# Minibinder variants against an alkyl hydroperoxide reductase subunit C domain

The target is the alkyl hydroperoxide reductase subunit C/thiol specific antioxidant domain-containing protein from Cytophagales.

Target sequence: MPTRLLSSIFLLATIFFAQASTPPPARVRVTFFLSTECPISQQYLPQIRKLHREFSGRGVDFRAYFPLRTDNARMLTRFRRDYPLPFPTLPDTEHRQVRWFRATIIPEVVVQDQTGTVVYQGAIDDWYVDLGKHRPEPTQPYLRNALMALLDGRPVAIPKTEAVGCFIE

Starting binder sequence: QDEAERRRVRAKIRRYAREFGAKVSPKHLDDGFTEEEFDRAFRAMARQIRRNGTPDFALFPGLTPAQLLVVFRLARGYVAQ

Predicted structure:
């Protein structure tokens, strides 16, 4: 019965080869909470695209959830056509992701390391002070700094900030 | 901006919210609108929604995010009728 043993050895070799040849998972995940109806969310889209261009080739995976009830399939289809993002945009109208991350504001961002641990959550940057005003330019690029720290193997210096925007209701 | 005009604009916003079935939070009211500014923004927003579904909020650079949100919700409710 040596053929059965050879078949078992071949299967083990295939398993080892497959494990050795698989690409590594993304080291960092960025999750945005956005809406088609929030002016601050729309105004951040250029910066979000810029961050994707800078980091997506460096082991950072991007996605966005749209949690408002008015962010239905029709509205998301129009949004993808008119304001395309180069990464997945997904409904979260049942608030599964909102509840999981305890997100409260749009736009809000969550950064997870490769273990799935949340290492940053809050504002993209400090561009908005409140709903009534913004700075001419952001002075604290919170999300960018968190991504740089993770890619350099350093702790995130500011792991939590308060986002400014539209409440998730 | 006089207080009487601010009261008229707030009353118009509440009336539109009822008429168009729109939810507008009093916490998000910015009463810095003149009546002319509100009317102009509302009409322009309604045109954007009819044309595109989602307005380009950058076309309203003189409005705060709170003002944009109020005008958008009213105009969306108006267009949906």

All structures and changes in binding are computational predictions, and none has been confirmed by measurement.

## F57L

The starting design serves as the first baseline, and the swap replaces its loop residue F57 with leucine. This design cannot be placed reliably on the target, so F57 has no assignable contacts. The F57L variant shows poorer predicted binding and is set aside. Its placement is also uncertain, so contacts cannot explain the decline.

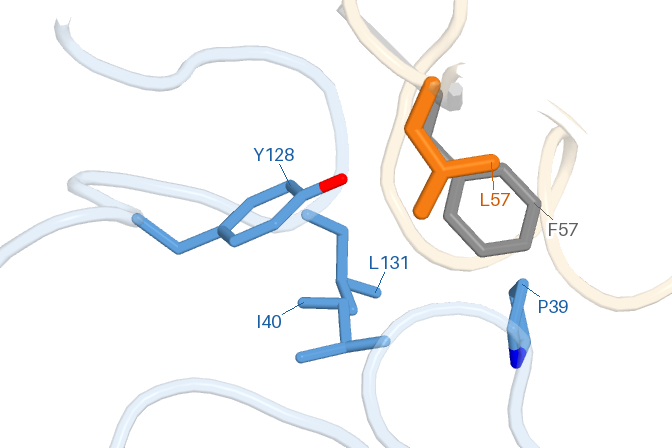
F57L near target P39, I40, Y128 and L131, with the old binder laid onto the new pose (old side chain gray, new one orange, target residues blue). Here and below, any dashes link polar atoms that lie close in one sampled model; the text goes by what most predictions agree on, which may be fewer bonds.

## D56R

Binder loop residue D56, likewise without assignable contacts, becomes arginine. The resulting design is predicted to be a tighter binder than the baseline. It adopts a defined pose, with R56 grazing target Q42 and Y83. Such light contacts explain little, although a positive charge may suit the neighborhood of target D82 better than a negative one. D56R is carried forward.

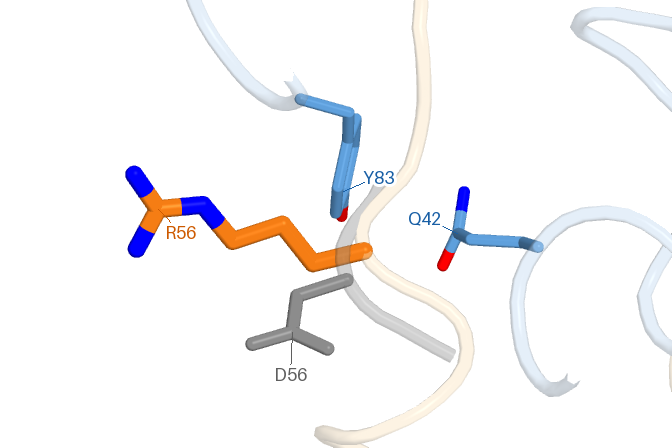
D56R with target Q42 and Y83.

## N52E, R56L and F72R

This variant combines N52E in helix 2, R56L in the loop and F72R in helix 3. In the baseline, binder N52 makes a backbone hydrogen bond to target R78, R56 brushes target Q42 and Y83, and F72 rests against target E37. All told, the variant is predicted to bind far more weakly, and the baseline stands. No reliable pose remains. Altered charge and lost aromatic packing could both contribute, but no swap can be singled out.

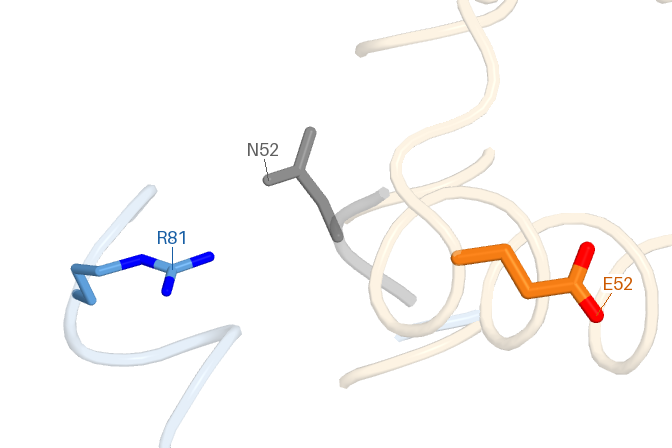
N52E near target R81, with the variant laid onto the earlier design's pose.

## R76A

Binder R76, in helix 3, forms a salt bridge with target E37. If R76A is introduced, the prediction is impaired binding, so arginine stays. The variant has no well-defined position on the target. Alanine offers neither the reach nor the charge to pair with glutamate, which suggests that the salt bridge helps hold the helix in place.

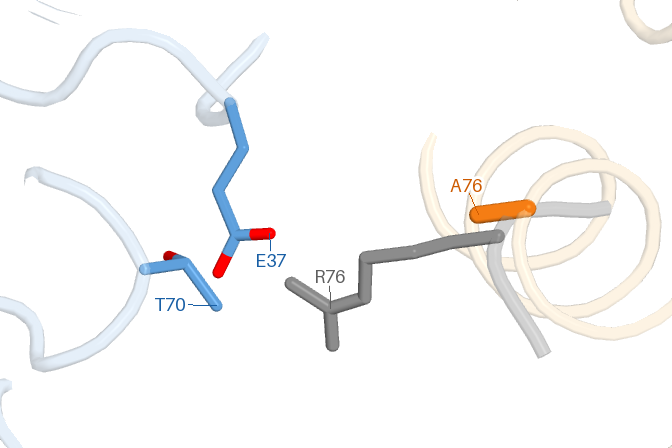
R76A with target E37 and T70.

## F57D

Binder F57 lies against target E37, C38, P39 and Q42, and its backbone forms a hydrogen bond to that glutamine. The F57D variant shows much poorer predicted binding and is dropped. It can no longer be placed with confidence. Aspartate probably gives up the ring's broad packing while bringing a negative charge close to target E37.

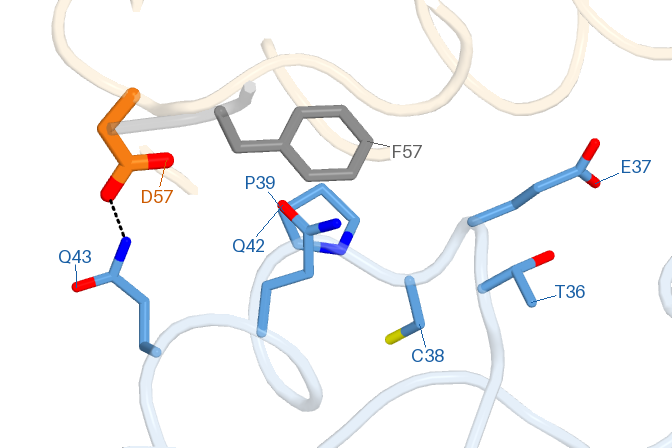
F57D with target T36, E37, C38, P39, Q42 and Q43.

## T54Y

Binder loop residue T54, which only skims target T36, Q42, M75 and R78, becomes tyrosine. The result is modelled as a far tighter binder and becomes the baseline.

Y54 settles against target T36, M75, R78, F79 and Y83 and forms a hydrogen bond to target D82. Binder R56 also gains packing against D82. The likely explanation is that an aromatic ring covers a largely hydrophobic patch that threonine is too short to engage.

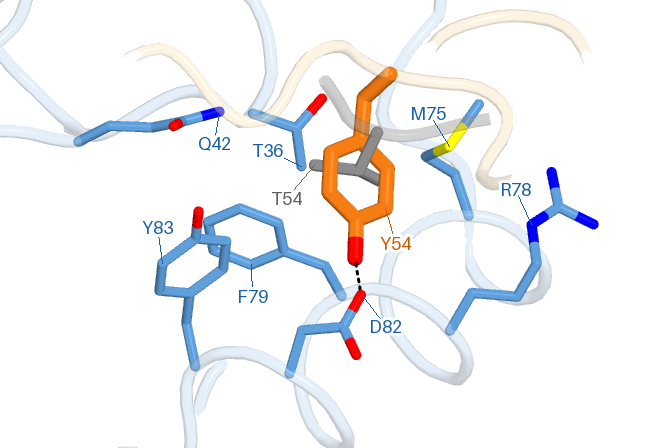
T54Y among target T36, M75, R78, F79, D82 and Y83.

## L68Y

Binder L68, in helix 3, leans on target P39 and is swapped for tyrosine. All told, the L68Y variant is expected to bind about as well as the baseline, and leucine is retained. Y68 meets the same proline. Binder F57 gains contact with target Q43 but loses target E37, while binder R56 loses its packing and salt bridge with target D82. The larger ring appears to be tolerated without net benefit.

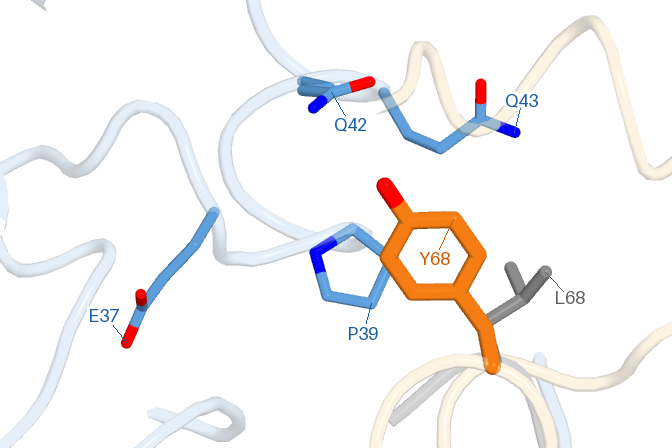
L68Y with target E37, P39, Q42 and Q43.

## P55V, F57E and P65A

Binder loop residues P55 and F57 make backbone hydrogen bonds to target Q42, and F57 also covers target E37, C38, P39 and Q42. Binder P65, in helix 3, contacts target P39, I40, Y128 and L131. If P55V, F57E and P65A are introduced together, predicted binding is impaired, and the baseline is unchanged.

V55 and E57 preserve the backbone bonds. E57 lies against target P39, Q42 and Q43 and adds a hydrogen bond to Q43, but no longer covers E37 or C38. A65 keeps the proline's contacts except for target L131. Loss of the ring at position 57 is a plausible cause, given F57L and F57D, but this variant does not separate the swaps.

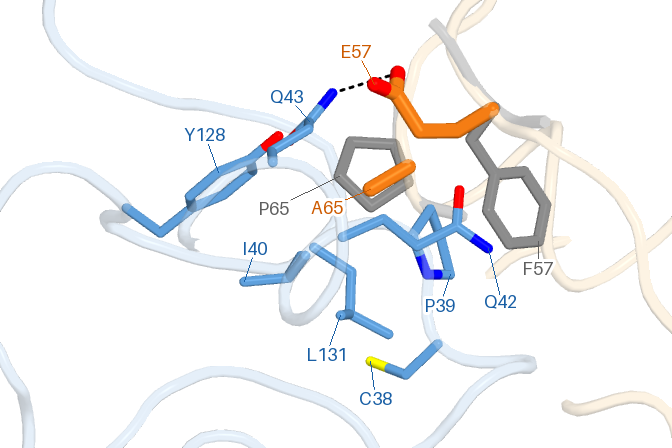
F57E and P65A with target C38, P39, I40, Q42, Q43, Y128 and L131.

## G53M

Binder loop residue G53 makes only glancing contact with target M75 and R78. The G53M variant shows much poorer computed binding and is not kept. Its pose is unresolved. Glycine has no side chain and permits backbone angles that other residues disfavor, so methionine may either crowd the target helix or distort the turn that presents binder Y54.

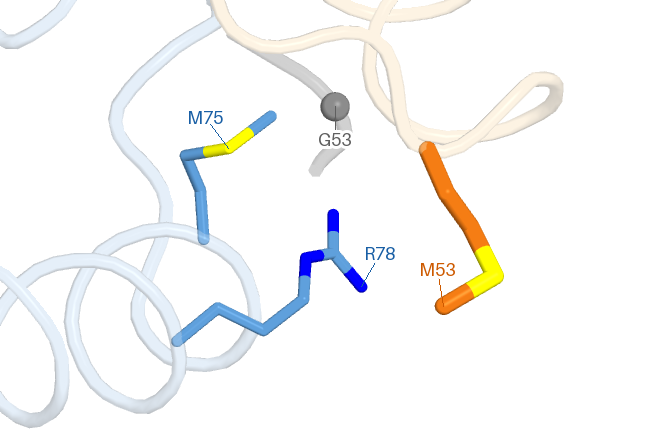
G53M beside target M75 and R78, with the variant laid onto the earlier design's pose.

## Y54R

Arginine replaces binder Y54, which contacts target T36, M75, R78, F79 and Y83 and donates or accepts a hydrogen bond with target D82. The resulting design is predicted to be a far looser binder, so the baseline stands. No dependable pose emerges. Although arginine could in principle pair with D82, it probably matches the hydrophobic patch poorly and may be repelled by target R78.

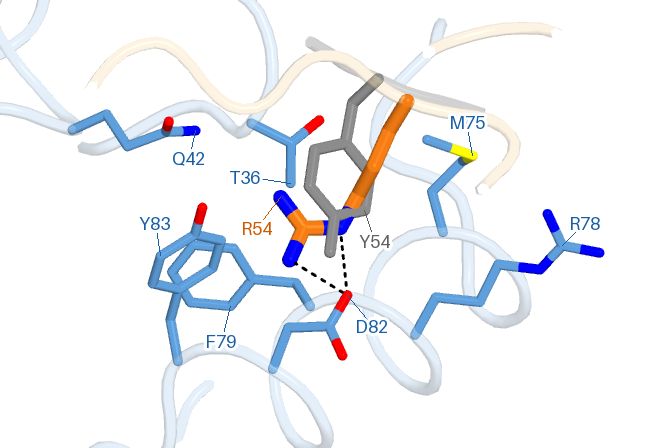
Y54R among target T36, M75, R78, F79, D82 and Y83.

## P26L, Y54F and P65A

The swaps here are P26L, Y54F and P65A. Binder loop residue P26 has no persistent target contact, Y54 occupies the patch around target F79 and bonds to target D82, and P65 meets target P39, I40, Y128 and L131. All told, the variant is predicted to bind more strongly, and all three swaps enter the baseline.

L26 still makes no lasting contact. F54 keeps the tyrosine's packing and rests against target D82 without a hydrogen bond, suggesting that the hydroxyl is dispensable. A65 loses target P39, retains I40, Y128 and L131, and gains a backbone-to-backbone hydrogen bond with L131. Elsewhere, binder H28 gains packing against target D130, and binder R56 loses its packing against target D82.

Unlike proline, alanine has a backbone NH to donate, which could account for the new bond. However, P65A also appears in the earlier, less favorable combination, and the gain cannot be assigned to any single swap.

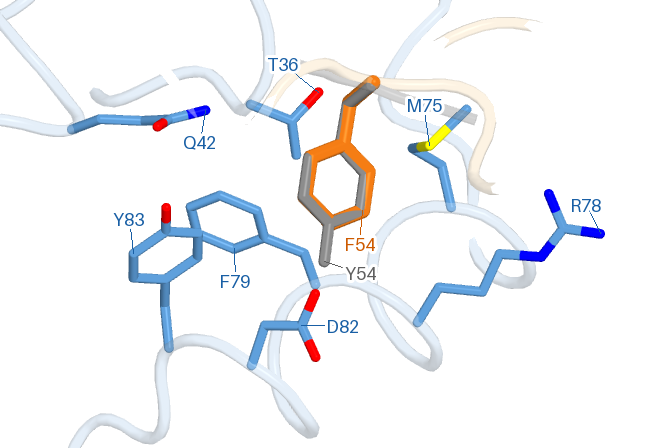
Y54F among target T36, M75, R78, F79, D82 and Y83.

## D31Y, G53F and A65I

Binder loop residue D31 lightly touches target G132, and G53 skims target M75 and R78. Binder A65 sits against target I40, Y128 and L131, with a backbone bond to the last. If D31Y, G53F and A65I are introduced, the predicted verdict is severe impairment, and none is kept. The complex has no trustworthy arrangement. Each swap adds bulk, so crowding is plausible, but their individual effects are not separated here.

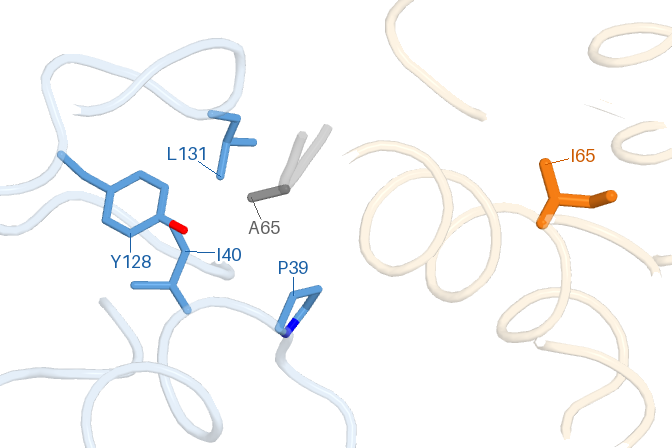
A65I near target P39, I40, Y128 and L131, with the variant laid onto the earlier design's pose.

## F57V

Binder F57 still spans target E37, C38, P39 and Q42, with its backbone bonded to Q42. The F57V variant shows poorer modelled binding, and phenylalanine stays.

V57 retains that bond and the packing against target P39 and Q42, but misses E37 and C38. Binder F54 also loses contact with target D82, and binder A65 loses its backbone bond to target L131. Together with F57L, this suggests that hydrophobicity alone is insufficient and that the site favors a large, flat ring.

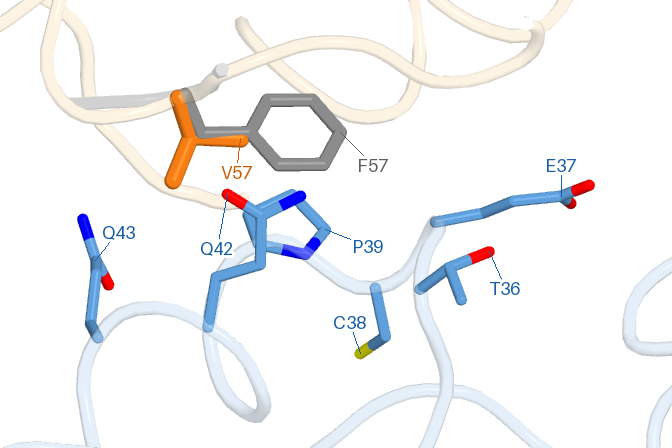
F57V with target T36, E37, C38, P39, Q42 and Q43.

## T64L

Binder T64, in the loop just before helix 3, rests on target G132 and is swapped for leucine. The result is computed to be a much looser binder than the baseline and is set aside. L64 finds no stable contact, the pose shifts, and binder F54 loses target M75. Threonine often caps the start of a helix, so leucine may remove that support or simply fit poorly against the target loop.

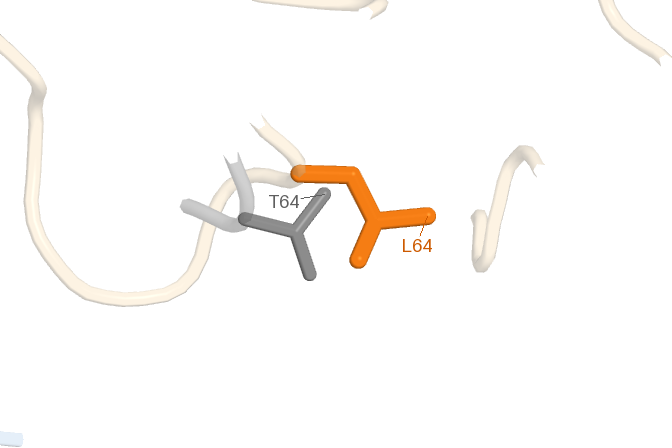
T64L with the old binder laid onto the new pose and no target residue close enough to be drawn.

## H28R

Binder loop residue H28, which lies against target D130 and L131, becomes arginine. All told, the H28R variant is predicted to bind more weakly, and histidine is retained. R28 keeps contact with target D130 and forms a salt bridge to it, but loses L131. Binder N52 gains a hydrogen bond to target D82. The new polar interactions, which must compete with water, may not make up for the lost packing against leucine.

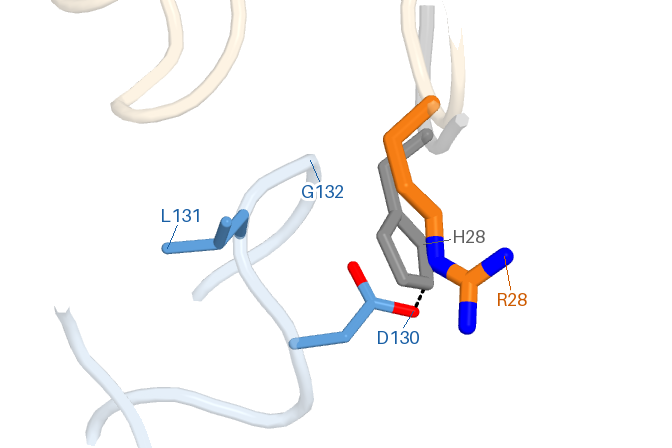
H28R with target D130, L131 and G132.

## G53F

Binder G53, in faint contact with target M75 and R78, now becomes phenylalanine with no accompanying swap. The G53F variant shows much poorer predicted binding and is dropped. It cannot be positioned reliably. This swap alone could therefore account for the decline seen when it accompanies D31Y and A65I, though those are not shown to be harmless. As with methionine, crowding or backbone strain is the likely cause.

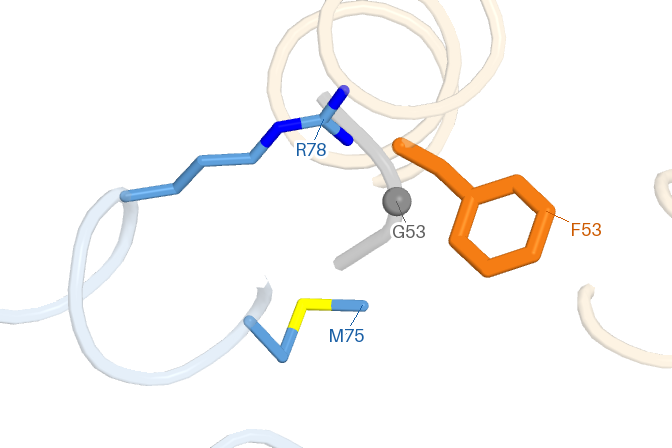
G53F beside target M75 and R78, with the variant laid onto the earlier design's pose.

## The design carrying P26L, T54F, D56R and P65A

The best design overall differs from the start by P26L, T54F (by way of tyrosine), D56R and P65A. It is predicted to bind far better than the start, and its interface is modelled with confidence.

Final binder sequence: QDEAERRRVRAKIRRYAREFGAKVSLKHLDDGFTEEEFDRAFRAMARQIRRNGFPRFALFPGLTAAQLLVVFRLARGYVAQ

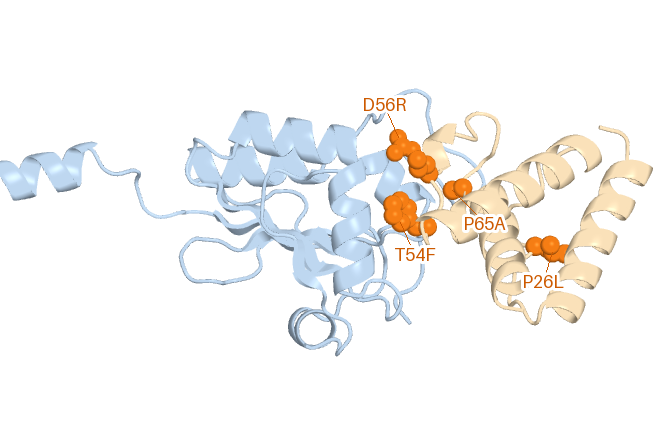
The whole final complex, with the target pale blue, the binder pale orange and the side chains that differ from the start as orange spheres.

## What this target wants from a binder

The predictions favor a binder loop with aromatic anchors at positions 54 and 57. Phenylalanine or tyrosine at 54 covers the patch around target M75, F79 and Y83, while phenylalanine at 57 spans target E37 to P39 and Q42. Backbone hydrogen bonds link binder N52 to target R78, and binder P55 and F57 to target Q42. Arginine is favored at binder positions 56 and 76, where it pairs with target D82 and E37, respectively.

Around the start of helix 3, the favored design is compact. Binder T64 meets target G132, and binder A65 and A66 bond to the backbone of target L131. Binder H28 covers target D130 and L131, binder L68 and L69 supply hydrophobic contact with target P39, and binder F72 rests against target E37.

The predictions disfavor bulky replacements for binder G53, leucine at 64, charged or smaller side chains at either aromatic anchor, and removal of the arginine at 76. They also disfavor arginine at 28, even though it adds a salt bridge.